# Nanobody Recognition of a Gamma Carbonic Anhydrase Family Protein

The target is a gamma carbonic anhydrase family protein from Chloroflexota.

Target sequence: MIRSLKGSTPIVHSSAYVSEAAYLIGEVEIGENSSIWPGAVLRGDTGKIVVGKNTNIQDNSVVHADNGAHIGDGVTLGHGVVCHARSVGANSLLGNGCTVNDGAEIGEGSIIASGAVVLEEVKIPPGSLVVGIPAKVLGPTTARHREMIQSTGEHYVQRGREYKAEGLE

Starting nanobody: QVQLQESGGGLVQAGGSLRLSCAASGSISDFNAMGWYRQAPGKEREFVAAISTDGSTDYRDSVKGRFTISRDNAKNTVYLQMNSLKPEDTAVYYCAAFRIKGSDAKLYWGQGTQVTVSS

Here is the predicted structure of the unmutated complex.
Amino acid sequence: MIRSLKGSTPIVHSSAYVSEAAYLIGEVEIGENSSIWPGAVLRGDTGKIVVGKNTNIQDNSVVHADNGAHIGDGVTLGHGVVCHARSVGANSLLGNGCTVNDGAEIGEGSIIASGAVVLEEVKIPPGSLVVGIPAKVLGPTTARHREMIQSTGEHYVQRGREYKAEGLE
Amino acid sequence: QVQLQESGGGLVQAGGSLRLSCAASGSISDFNAMGWYRQAPGKEREFVAAISTDGSTDYRDSVKGRFTISRDNAKNTVYLQMNSLKPEDTAVYYCAAFRIKGSDAKLYWGQGTQVTVSS
């Protein structure tokens, strides 16, 4: 479901997959080969939401931020993520069920563990492994972590193509 | 659920050595990395060392050259060899295992083992 608000209509690259059960409204841009899965909500009513290329926003996840949001390339938002981040750097993973509160900035190549809660306005350095409630930087991500994130991203690019071919838009 | 059990802690004089072990109750082939963290009284838990499934390692700068992390996949066990120990190495040492599977990113902790380095 793609809906206009006050003359702004979501712009979705032709190669991107957007589920018929997803809800995109207002100022939203979805980049090349990205995928938005069933039950996901991207609401661009209080600022523009930009999603880069090769990014997947999985089932029942929410993107809404008071001053807009920039989600980079190759990012994975897992299932049931609540994302109010100002920015999520490229090649990051927001694990299942995590919450990123308003104004937070996630440095590229970072992992927010499943169920973690990142507080308002927190700035996570690049390459950070972040866990807990409230979330803390536990240490650096490893090269193997980044390889697994890339592999997941590639998997979702292919699954998005499959779902488009089946007409599940 | 994965359970992690540390052993090998104790009291040692400065300059001495200890070897910590962490046995996992489940298959460690599911983990992208395992490692060691430590927490001194009144301090936040801090990274010490990690080893990835491909054998690559990462260390906190203050322990490089003194500590060595290794793993034995057949025994589902990770080791931390600690040499040239200093009083500032005194802490509870926790084993950690981190699993990324798709979009699931979970961290598992052991219960910790005390390391005390006396001057």
């Amino acid at each position: 479901m793609i809906r206009s608000l006050k003359g702004s209509t979501p712009i979705v690259h032709s190669s991107a997959y957007v589920s018929e059960a997803a809800y995109l409204i207002g100022e939203v841009e979805i980049g090349e080969n990205s995928s938005i899965w069933p039950g996901a909500v991207l609401r661009g009513d209080t600022g523009k939401i930009v999603v880069g290329k090769n990014t997947n926003i999985q089932d029942n996840s929410v993107v809404h931020a008071d001053n807009g949001a920039h989600i980079g390339d190759g990012v994975t938002l897992g299932h049931g993520v609540v994302c109010h981040a100002r920015s999520v750097g490229a090649n990051s993973l927001l694990g299942n069920g995590c919450t990123v509160n308003d104004g937070a900035e996630i440095g590229e190549g970072s992992i927010i563990a499943s169920g973690a809660v990142v507080l308002e306005e927190v700035k996570i350095p690049p390459g950070s492994l972040v866990v807990g409630i409230p979330a803390k930087v536990l240490g650096p991500t490893t090269a193997r972590h980044r390889e697994m994130i890339q592999s997941t991203g590639e998997h979702y690019v292919q699954r998005g193509r499959e779902y488009k071919a089946e007409g599940l838009e | 659920q994965v359970q992690l059990q540390e052993s090998g802690g104790g009291l040692v004089q400065a300059g001495g050595s200890l070897r910590l072990s962490c046995a996992a109750s489940g298959s460690i082939s599911d983990f992208n990395a395992m490692g060691w963290y430590r927490q001194a009284p009144g301090k936040e838990r801090e990274f010490v060392a990690a080893i990835s499934t491909d054998g690559s390692t990462d260390y906190r700068d203050s322990v490089k050259g003194r500590f060595t992390i290794s793993r034995d996949n057949a025994k589902n066990t990770v080791y931390l060899q600690m040499n040239s120990l200093k009083p500032e190495d005194t802490a509870v040492y926790y084993c950690a295992a981190f699993r990324i599977k798709g979009s699931d990113a979970k961290l598992y902790w052991g219960q910790g083992t005390q390391v005390t380095v006396s001057s």

All structures and binding changes described here are computational predictions, unconfirmed by experiment.

## 1. D104N + A105L

D104N + A105L, in the binder's CDR3, is predicted to destabilize the complex. Asn104 keeps the aspartate's hydrogen bond to target Ser114. Leu105 reaches target Leu93, Gly95, Ile111 and Ala113, but loses alanine's backbone-to-backbone bond with Ser114, perhaps because its bulk displaces the loop. The starting design remains the baseline.

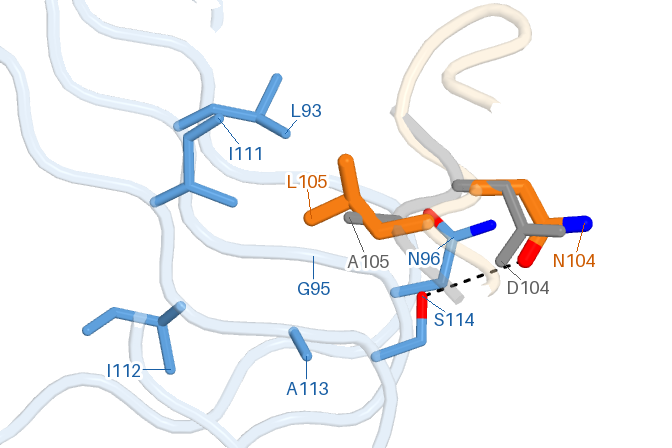
D104N + A105L near target Leu93, Ile111 and Ser114, with old side chains gray, new ones orange and target residues blue. Throughout, dashed lines are the polar contacts of just the one model drawn; the text counts only contacts that most of the models share.

## 2. S52D + I100L

S52D + I100L is expected to help. In CDR2, Asp52 rests against target Thr142, which serine only grazed. In CDR3, Leu100 keeps target Met148 and trades His145 for Leu93, plausibly a better hydrophobic match. Either replacement could be responsible, and both enter the baseline.

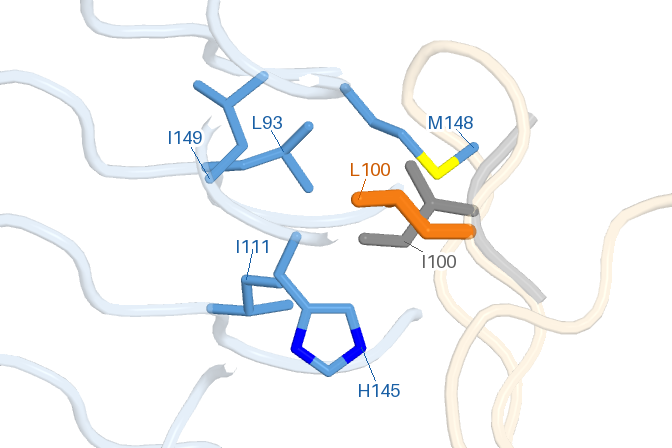
I100L among target Leu93, His145 and Met148.

## 3. T53Q + S103H

Predicted affinity is much lower with T53Q + S103H. Binder Gln53 gains a hydrogen bond to target Arg144. Binder His103 bonds to target Gln58 and Tyr156 but gives up serine's side-chain bond to Asn96, while binder Asn32 leaves target Met148. The ring may be too large for this polar site. Neither replacement is kept.

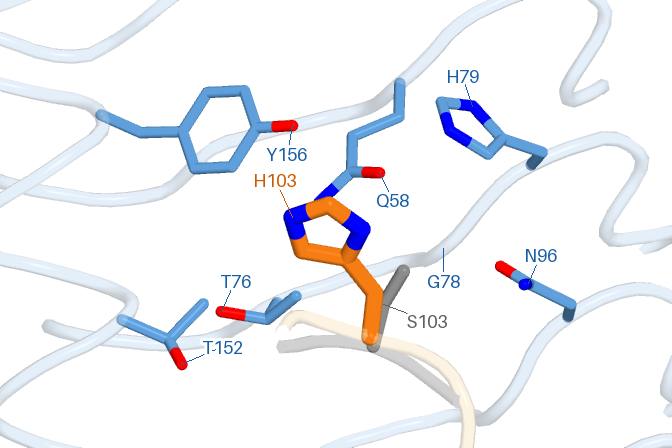
S103H near target Gln58, Asn96 and Tyr156.

## 4. S103D

S103D alone is expected to hurt. Binder Asp103 retains the hydrogen bonds to target Gln58 and Asn96 and adds His79, although binder Ala105 loses touch with target Ala113. Partly burying a charge may cost more than the added bond returns. Serine stays.

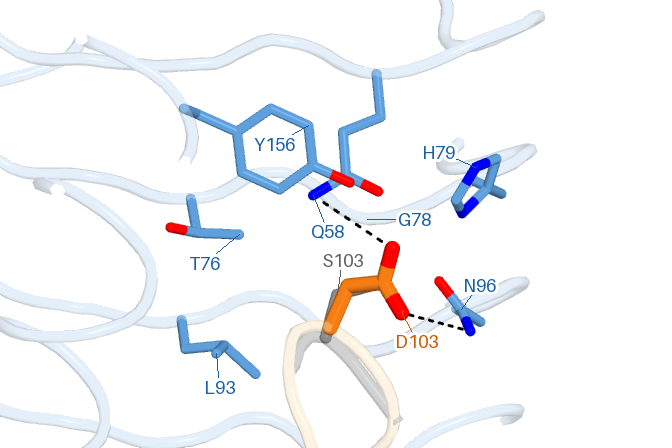
S103D beside target Gln58, His79 and Asn96.

## 5. T53Q + A105W

T53Q + A105W is predicted to be damaging. Binder Gln53 again bonds to target Arg144, and Trp105 covers target Ile111, Ala113, Leu129 and His145 with its backbone bonds intact. However, binder Asp52, Phe98 and Leu107 lose target Thr142, Ile111 and Leu138, respectively, suggesting that the indole fits at the expense of existing contacts. The baseline stands.

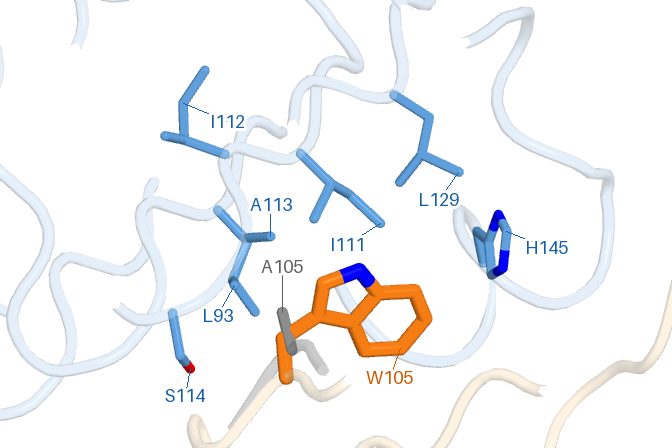
A105W with target Ile111, Ala113, Leu129 and His145.

## 6. D58Y

D58Y, in CDR2, is predicted to stabilize the complex. Whereas aspartate lay against target Pro140, tyrosine leans on Thr142 and hydrogen-bonds to the Ala143 backbone, where a target loop enters a helix. A long aromatic side chain with a polar tip appears to suit this junction. Tyr58 joins the baseline.

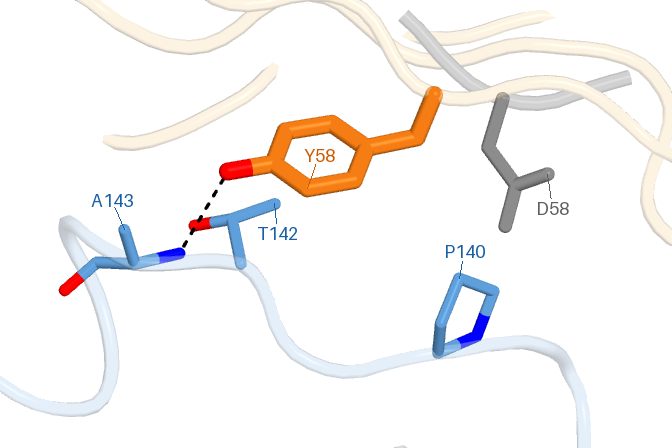
D58Y beside target Pro140, Thr142 and Ala143.

## 7. F98W + S103W

F98W + S103W is expected to hurt severely. Binder Trp98 exchanges target Ile111 for Ala113 and Val131, staying on hydrophobic ground. Binder Trp103 meets target His79 but forfeits serine's side-chain bonds to Gln58 and Asn96 and the backbone pairing with Asn96. That disruption seems the likelier cause, though it is not isolated. Both replacements are dropped.

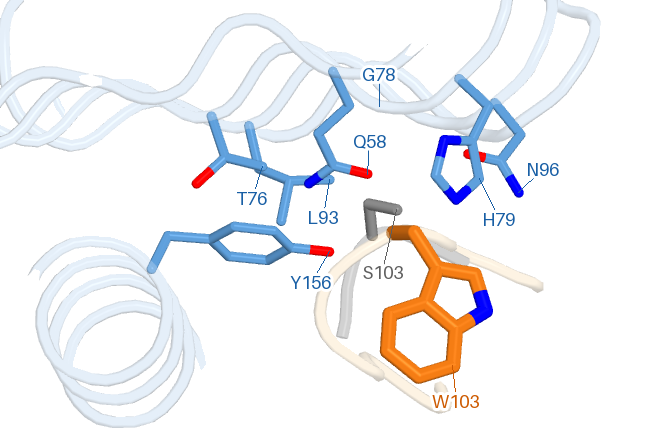
S103W among target Gln58, His79 and Asn96.

## 8. A33G + D104P

A33G + D104P is predicted to be highly damaging. Binder position 33 only brushes the target before and after. Pro104 touches target Asn96 but cannot supply aspartate's hydrogen bond to Ser114, and binder Ala105 loses target Ala113. Proline may distort CDR3 while glycine loosens CDR1, outweighing contacts gained elsewhere. The baseline is unchanged.

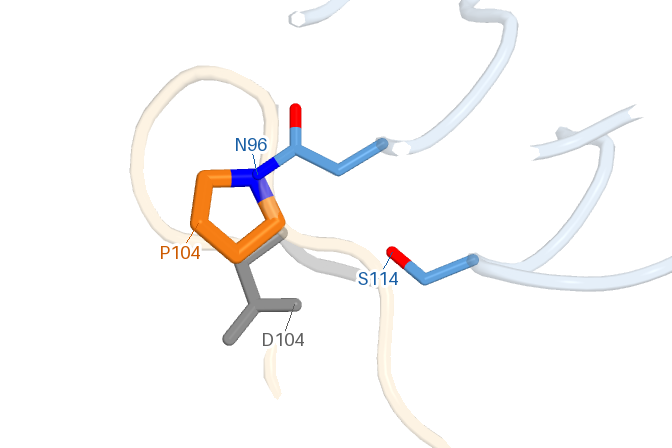
D104P next to target Asn96 and Ser114.

## 9. F98L + S103D

With F98L + S103D, predicted affinity is lower. The binder's smaller Leu98 keeps target Leu129 and His145 but no longer reaches Ile111. Asp103 bonds to target His79 and Asn96, losing the bond to Gln58. Since S103D is already unfavorable alone, leucine's own effect is unclear. The variant is discarded.

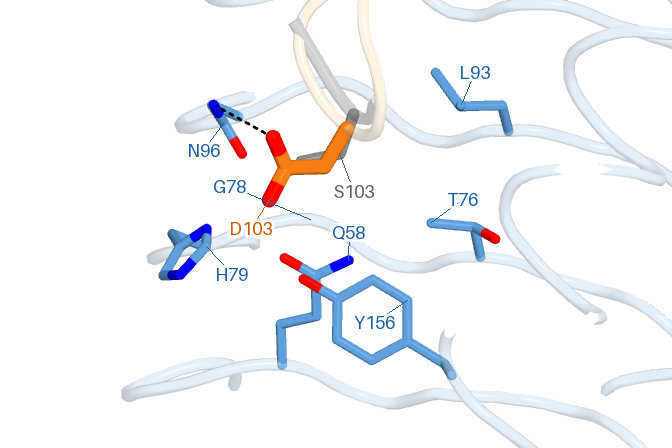
S103D with target Gln58, Gly78, His79 and Asn96.

## 10. Y58A + A105S

Y58A + A105S is predicted to be tolerated, with little net change. Binder Ala58 gives up tyrosine's contacts with target Thr142 and Ala143, while Ser105 adds side-chain hydrogen bonding to target Ser114 but loses the backbone pairing. Gains and losses may cancel, or part of the benefit of D58Y may lie in removing aspartate. The baseline keeps Tyr58 and Ala105.

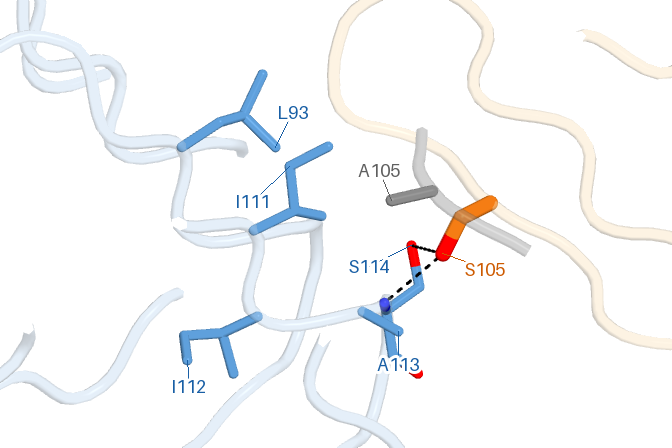
A105S beside target Ala113 and Ser114.

## 11. L100S + G102R

L100S + G102R is predicted to destabilize the complex. Binder Arg102 reaches farther than glycine and hydrogen-bonds to target His155, while Ser100 touches target Met148 but abandons Leu93. Losing hydrophobic contact, or glycine's backbone freedom, may outweigh the new bond. Neither replacement is carried forward.

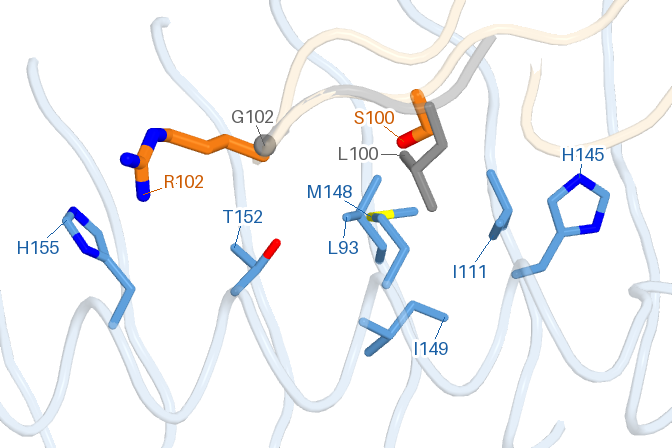
L100S + G102R near target Leu93, Met148 and His155.

## 12. N32S + Y58G

N32S + Y58G is expected to hurt. In CDR1, Ser32 hydrogen-bonds to target His145, whereas asparagine rested on His145 and Met148. Binder Gly58 makes no lasting contact, and framework Phe47 separates from target Gly139 and Pro140. The weakened hold on this target loop may explain the result. The baseline stands.

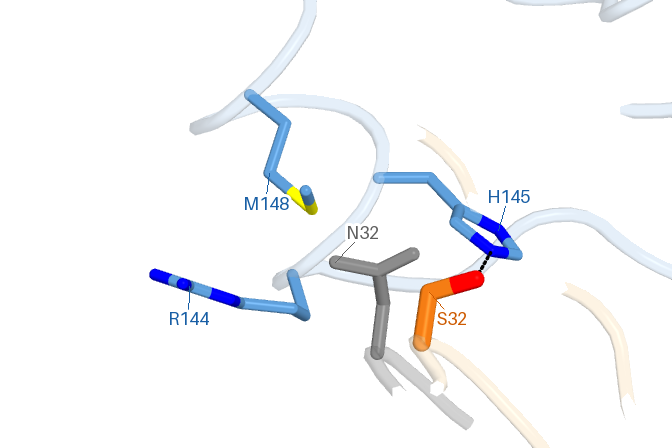
N32S near target Arg144, His145 and Met148.

## 13. N32Y + D52Y

Predicted affinity is far lower for N32Y + D52Y. Binder Tyr32 spreads over target Arg144, His145 and Met148, and Tyr52 bonds to the backbone of target Pro140. Meanwhile, framework Phe47 loses target Gly139 and Pro140, and binder Glu44 loses its salt bridge to target Lys136. The rings may wedge the surfaces apart, and D52Y also removes a negative charge beside Arg144. Neither is kept.

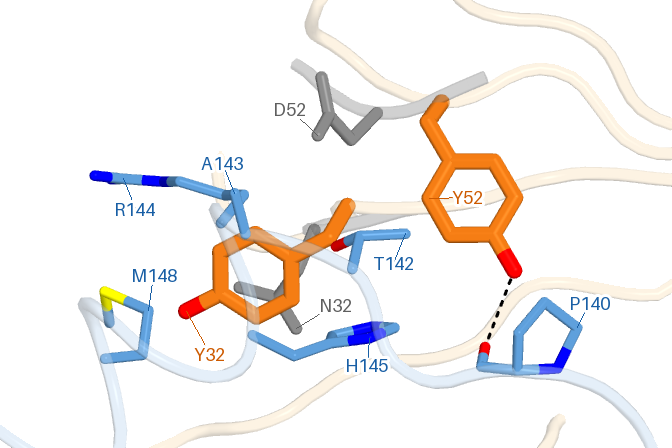
N32Y + D52Y along target Pro140, Thr142, Arg144 and His145.

## 14. N32S + L107V

N32S + L107V is predicted to be advantageous. Binder Ser32 again bonds to target His145, and Leu100 gains contact with target His145 and Met148. Binder Val107 keeps target Val131 but releases Leu138, and the salt bridge to target Lys136 disappears. The smaller side chains may let the loops settle against the helix, though their contributions cannot be separated. Both enter the baseline.

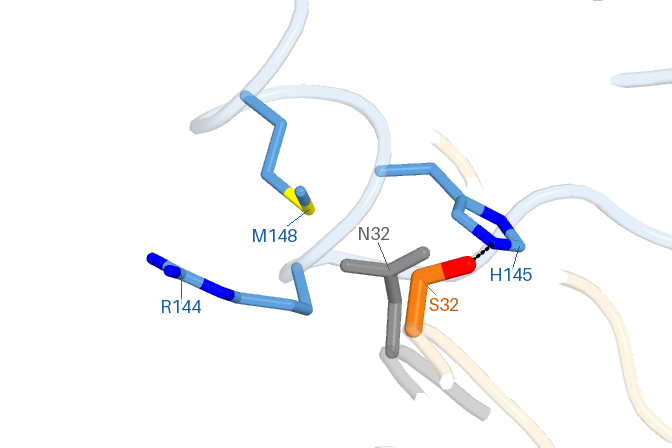
N32S beside target Arg144, His145 and Met148.

## 15. S103T

S103T leaves predicted affinity about the same. Binder Thr103 preserves the side-chain and backbone bonds to target Asn96, and trades the Gln58 bond for contact with target Gly78 and a backbone bond to Ser114. A small, neutral side chain with a hydroxyl seems sufficient here. Serine remains in the baseline.

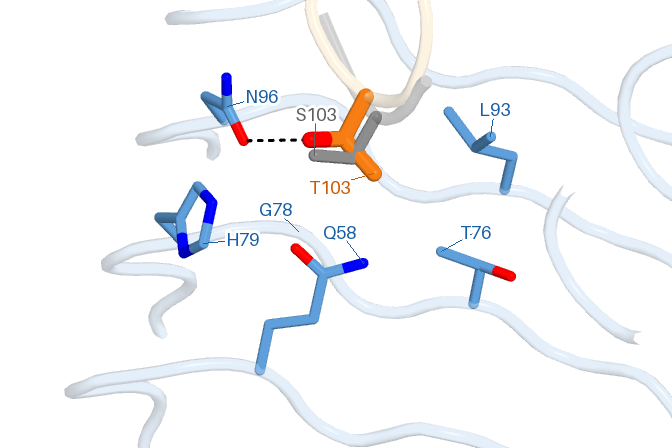
S103T among target Gln58, Gly78 and Asn96.

## 16. S32R + D104Y

S32R + D104Y is predicted to destabilize the complex greatly. Binder Arg32 loses the bond to target His145 and brings positive charge close to target Arg144. Binder Tyr104 merely skims target Ser114, to which aspartate was hydrogen-bonded. Repulsion and lost bonds probably both contribute, and the variant is discarded.

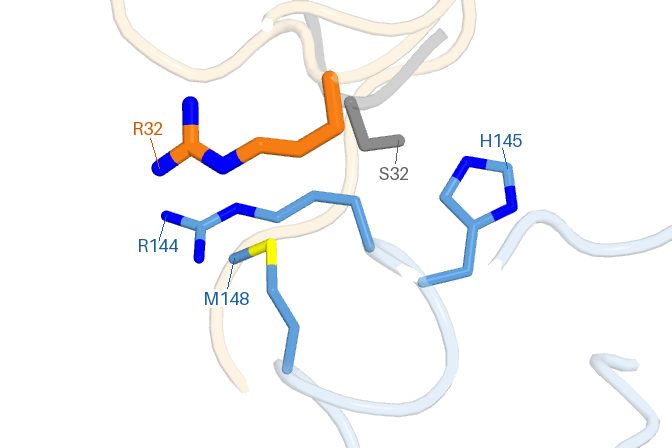
S32R near target Arg144, His145 and Met148.

## The resulting design

The best design comes from variant 14 and carries N32S + S52D + D58Y + I100L + L107V. Its predicted affinity is far higher than that of the starting nanobody, and its interface is modelled with confidence.

Final sequence: QVQLQESGGGLVQAGGSLRLSCAASGSISDFSAMGWYRQAPGKEREFVAAIDTDGSTYYRDSVKGRFTISRDNAKNTVYLQMNSLKPEDTAVYYCAAFRLKGSDAKVYWGQGTQVTVSS

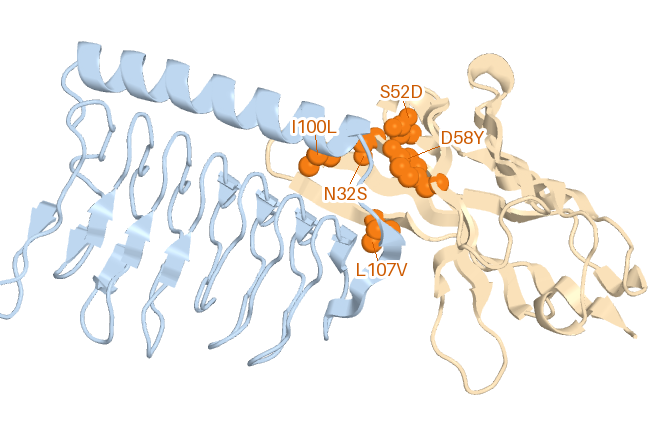
The whole final complex, with the target pale blue, the binder pale orange and side chains that differ from the start as orange spheres.

## What this target wants from a binder

The predictions favor a compact polar segment in CDR3: Ser103 or threonine bonding to target Asn96, Asp104 bonding to target Ser114, and a small residue such as Ala105 against the Ser114 backbone. Around it they favor hydrophobic side chains, with Phe98 on target Ile111 and Leu129, Leu100 between target Leu93 and Met148, and Val107 on target Val131.

Framework Tyr37 and Trp109 cover target Leu138, and Phe47 lies on target Gly139 and Pro140. Along the adjoining loop and helix, the favored design places a small hydrogen-bonding Ser32 at target His145, an acidic Asp52 near target Arg144, and Tyr58 at target Thr142 and Ala143.

The predictions disfavor aspartate at binder position 103. Evidence from paired replacements also argues against large rings at 103, bulk at 105, proline or tyrosine at 104, tyrosines at both 32 and 52, and positive charge beside target Arg144. Larger side chains that add contacts while displacing existing ones are generally expected to hurt.